Replacements in a minibinder against a Lactococcus lactis thioredoxin family protein

Target, the thioredoxin family protein: MKIKIKNKKIFFTGRRILILSITIALVTAGGGYFYSRSQTMKETPHLMQKLEENDSKKEVLVFFRPGCPYCEAGKQKIEEISKKAKVPVYYVNTRSEIGKVLVKNFDLKYASTLTVIDSGHFKNIAYADKINGKIVPLTSNIKRVFNDKLNDVH

Starting binder, 90 residues: MLTVKEMIEENKDVIELGREAKKIYGDPPGPQSGKFPKNSLEDLIKDFKVWLRRAKKSKHPKDKELQKEFEKQIKRLEKEMEEDKKEASQ

The two are predicted to dock like this:
Amino acid sequence: MKIKIKNKKIFFTGRRILILSITIALVTAGGGYFYSRSQTMKETPHLMQKLEENDSKKEVLVFFRPGCPYCEAGKQKIEEISKKAKVPVYYVNTRSEIGKVLVKNFDLKYASTLTVIDSGHFKNIAYADKINGKIVPLTSNIKRVFNDKLNDVH
Amino acid sequence: MLTVKEMIEENKDVIELGREAKKIYGDPPGPQSGKFPKNSLEDLIKDFKVWLRRAKKSKHPKDKELQKEFEKQIKRLEKEMEEDKKEASQ
């Protein structure tokens, strides 16, 4: 009596454990993917249209590359401080085609750059750096860009 | 120097072609390094070469049209990059 019942239950239990293990792996991988995406800056939606429509003499471009540790280190400070900015702020993915065009035209050396544009002049300012083995935001640079400390864009 | 509007207008065909290619053939692989090349047109040329290869293996109604557009942009960008190199060496 017990022997017949055990064989069927063991077979279905093993299959359920296998399916559960696969499901947990897929959920873990999916969760890791969404978490990683939430830590990365996102390009401004409709970026080309917004740049074409912008009539302001001043604007700030926030360049980033997905998976760039320097860019990730600066994300929170830039988003926090730029909320108080009085000029248009655009996020540019350096791997997008529009981003590659802008990287060429502003002669960027690396992704983690703020480009401050004022009346046809520009200045490239780093927003993160490696200090004592740690990649940290350059908060003073970020504040100068967004808190209206743009005294020498020429 | 060009304004941002002028930069976009001069390159609108490249940007729009790239956006369409990305929808149909997917993202090209990213660079392995955090530094940009001396001439960033290299990255654009690599993207269009990847999409050209993908279009040749694809069964999409626009494959032939887009292959022609990719080849056109690759030739234009390679010429511009060679002109940039000549100016830099002067």

The binder's first helix lies across target M48, L51, I98, V101 and F106. Its loop reaches a pocket lined by target T94, V103 and L108 to A111, while its second and third helices face a charged patch of target E97, K100 and K104. All structures and binding outcomes here are computed, not measured.

1. What does E16K do in the binder's first helix? Result: Predicted binding is essentially unchanged, and E16 stays. Either side chain rests against target M48, which suggests that charge matters little to this contact.

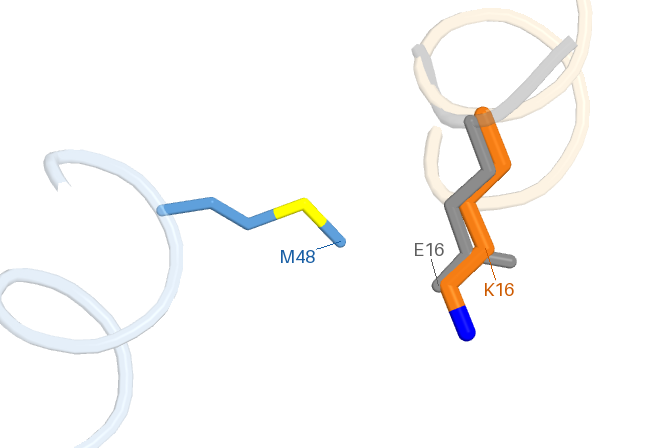
E16K beside target M48, with the old side chain gray, the new one orange and the target blue. Each close-up shows one of several predicted models, with close polar atoms joined by dashes; the discussion ignores those that don't recur across predictions.

2. How does the binder fare with K22R in the first helix and F36L in the loop? Result: The mutant is a better predicted binder and becomes the working design. K22 only grazes target E97, whereas R22 forms a salt bridge with it, despite lying near target K100. L36 fills much of the same pocket as F36 and adds a backbone hydrogen bond to target K109. Either replacement could contribute.

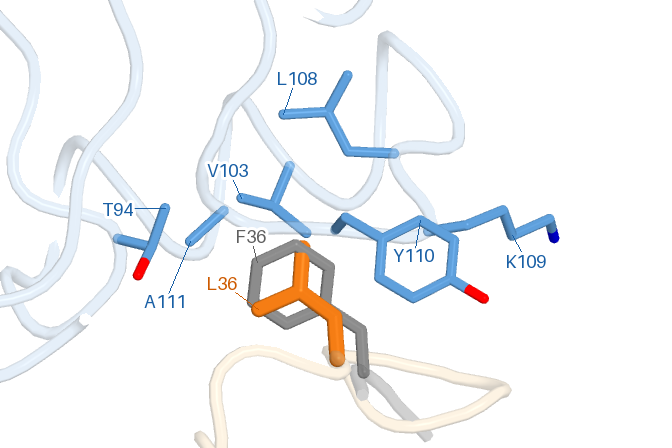
F36L among target T94, V103 and L108 to A111.

3. What if L36F is paired with D84V in the third helix? Result: The pair is expected to hurt and is set aside. F36 keeps the pocket contacts but lacks the backbone bond to target K109, and V84 gives up the salt bridge to target K104. The two losses cannot be weighed separately.

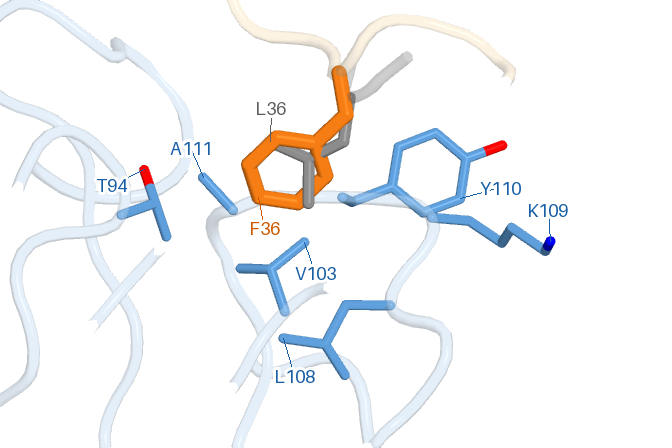
L36F among target T94, V103 and L108 to A111.

4. What follows from I15R in the first helix with L44I in the second? Result: The mutant is a far poorer predicted binder and is dropped. In the working design, I15 sits against target E97, I98 and V101, and L44 against target K100. The mutant cannot be placed reliably on the target, so its contacts are unknown. Burying a charge on a largely nonpolar surface is one plausible cause.

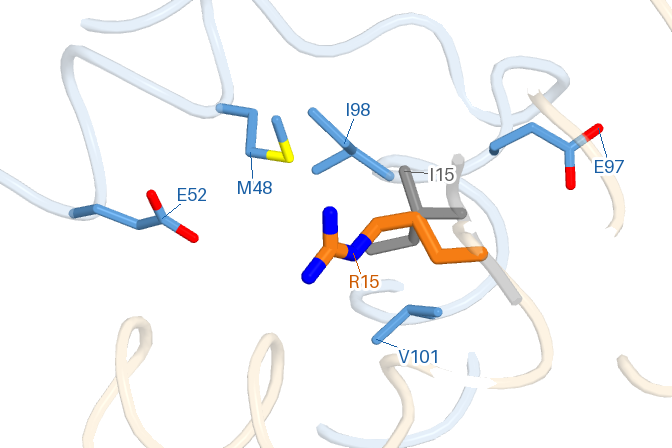
I15R with target M48, E52, E97, I98 and V101.

5. How do N11I, R19E and R22K act together in the first helix? Result: They are predicted to destabilize the complex greatly, and none is kept. I11 touches target V101 as N11 does. K22 loses the salt bridge to target E97, and E19 puts a negative charge at the fringe of that same acid, so poorer charge matching may be involved. Binder M1 and V4 also lose contact with target F106.

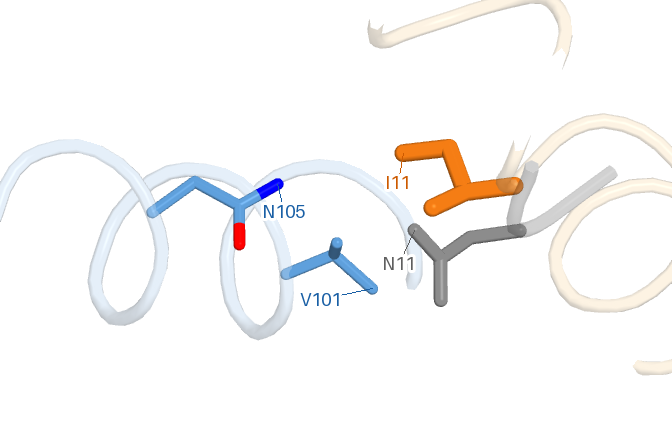
N11I beside target V101 and N105.

6. What is the effect of G34E in the loop? Result: It is predicted to stabilize the complex and joins the working design. Glycine hardly reaches the target. E34 lies against target Y70 and Y110, pairs its backbone with that of target A111, and hydrogen-bonds to target S112, including its backbone. Glutamate probably suits this spot because its carbon stem can meet the rings while its tip accepts hydrogen bonds.

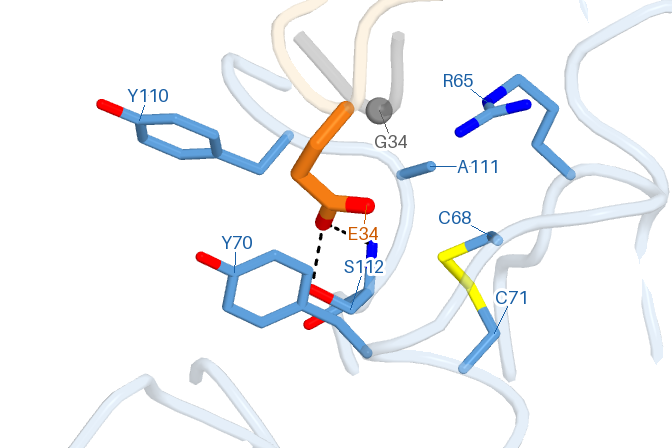
G34E with nearby target residues, including Y70, Y110, A111 and S112.

7. What happens when I15Y accompanies Q32F in the loop? Result: The pair is expected to hurt badly and is discarded. Y15 still touches target M48 and I98 but loses the contacts that I15 makes with target E97 and V101. F32 loses a backbone hydrogen bond to target R65. The tyrosine ring may fit poorly, though either replacement could be responsible.

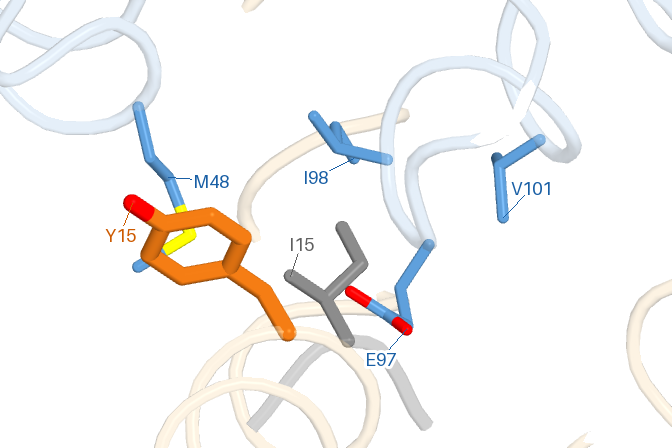
I15Y with target M48, E97, I98 and V101.

8. How does D47W in the second helix compare? Result: It is expected to make little difference, so D47 remains. The aspartate forms a salt bridge with target K100 but sits near the like charge of target E97. Tryptophan spreads over both, as well as target R95 and S96. The broader contact and relief from repulsion may simply offset the lost bridge.

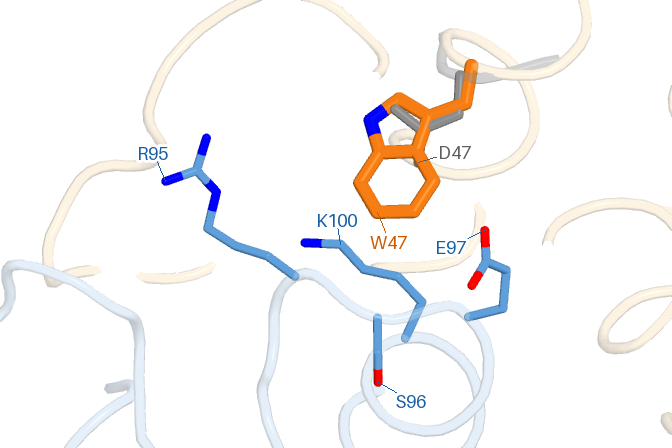
D47W beside target R95, S96, E97 and K100.

9. What does S40P do in the second helix? Result: Predicted binding stays level, and the working design is unchanged. Serine hydrogen-bonds to the backbone of target K100 and K104 and touches target V103. Proline cannot donate those bonds but nestles against target V103 and K104, apparently an even trade.

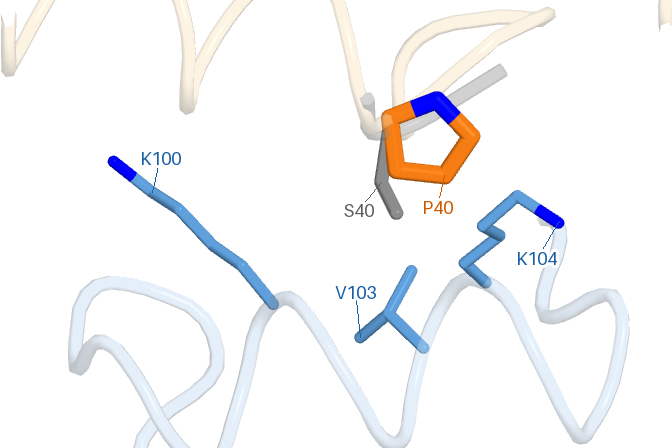
S40P beside target K100, V103 and K104.

10. What about P37E in the loop? Result: This mutant is a poorer predicted binder and is not adopted. Neither residue holds a consistent contact with the target, although binder Q32 loses its backbone bond to target R65. The direct contacts do not explain the outcome.

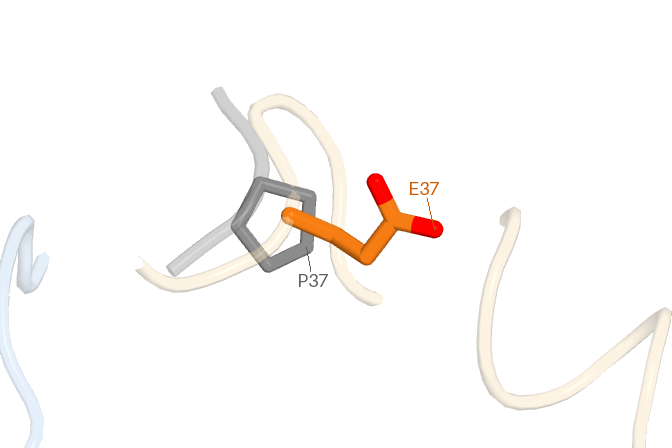
P37E, with no target residue near enough to draw.

11. How does the loop respond to E34G with L36F? Result: The pair is predicted to destabilize the complex, so E34 and L36 stay. G34 gives up the contacts with target Y70, Y110, A111 and S112. F36 touches the same pocket residues as L36 but again lacks the backbone bond to target K109. The loop seems less firmly anchored at both positions.

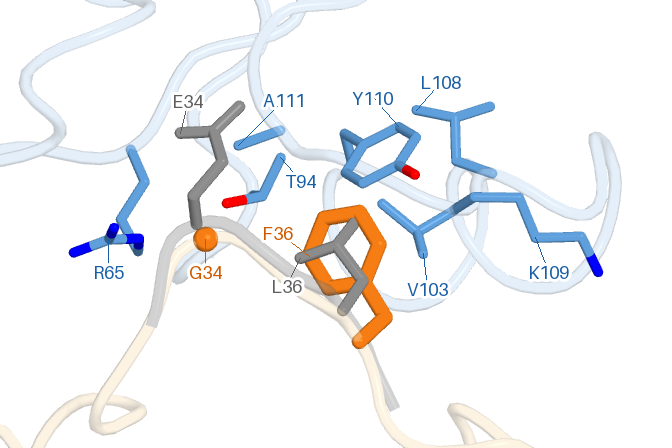
L36F and E34G with target R65, T94, V103 and L108 to A111.

12. What does R22K do by itself? Result: It is expected to hurt, and R22 is retained. Both residues form a salt bridge with target E97, but only arginine also hydrogen-bonds to the backbone of target R95. Its broad guanidinium group can serve both partners, which suggests that positive charge is only part of its value.

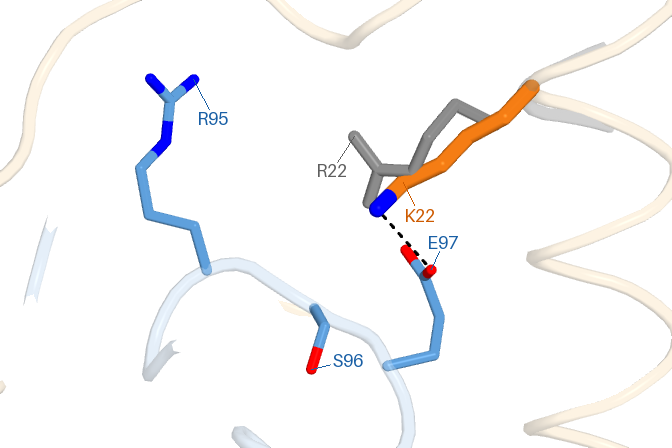
R22K beside target R95, S96 and E97.

13. What comes of combining P37E and S40P with E80Q in the third helix? Result: The combination is expected to help and becomes the working design. Unlike P37, E37 now reaches target R65 and forms a salt bridge. P40 exchanges the serine's hydrogen bonds for contact with target K104, and Q80 loses the salt bridge to that lysine. Binder K35 gains a backbone bond to target R65, and binder D43 a bridge to target K100. Since P37E alone is unfavorable and S40P alone neutral, the replacements may cooperate, but the share due to E80Q is unknown.

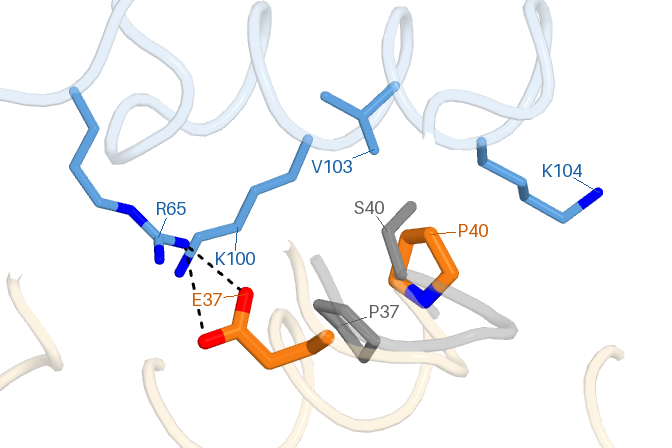
S40P and P37E with target R65, K100, V103 and K104.

14. Where do E16S, L36D and E37T leave the binder? Result: It is a poorer predicted binder, and all three are rejected. D36 leaves the leucine's pocket and its backbone bond to target K109 for a salt bridge with target R95. T37 loses the bridge to target R65, and S16 only brushes target M48. A charged aspartate probably suits the pocket poorly, but its effect is not isolated.

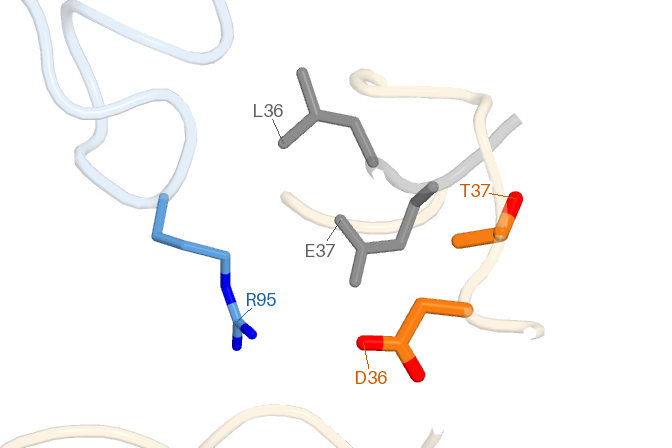
L36D and E37T with target R95, the old binder overlaid on the new pose.

15. What do Q32H and L36Y do in the loop? Result: They are predicted to destabilize the complex severely and are not kept. H32 loses the glutamine's contact with target G67. Y36 preserves the leucine's contacts and adds a hydrogen bond to target T94, yet binder E34 and K35 lose their backbone bonds to target A111 and R65, respectively. Either replacement may displace the surrounding loop.

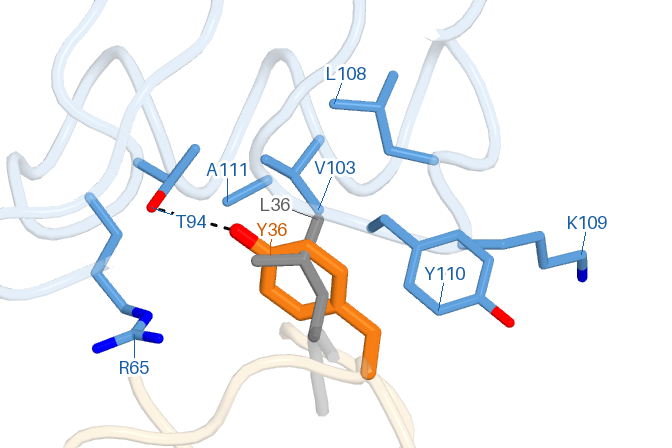
L36Y with target R65, T94, V103 and L108 to A111.

The best design is mutant 13, a far better predicted binder than the start. It carries K22R, G34E, F36L, P37E, S40P and E80Q.

Final sequence: MLTVKEMIEENKDVIELGREARKIYGDPPGPQSEKLEKNPLEDLIKDFKVWLRRAKKSKHPKDKELQKEFEKQIKRLEKQMEEDKKEASQ

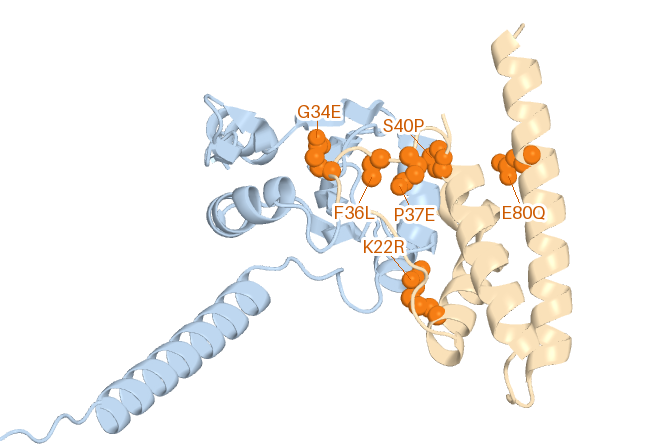
The final complex, with the target pale blue, the binder pale orange and side chains that differ from the start as orange spheres.

The predictions favor a binder whose first helix lays nonpolar V4, M7, I8 and I15 across target M48, L51, I98, V101 and F106, with arginine at 22 engaging target E97 and the R95 backbone. In the loop, they favor glutamate at 34 against target Y70, Y110 and A111, and leucine at 36 in the pocket, bonded to the target K109 backbone. Binder R22 and E34 have the clearest support, since each is tested alone. Binder E37 is favored only in the company of P40 and Q80, while acidic D43, D47 and D84 complement target K100 and K104.

The predictions argue against lysine at binder position 22 and glycine at 34. Arginine or tyrosine at 15, aromatic residues at 32 or 36, and aspartate at 36 also look best avoided, although that evidence comes only from combined replacements.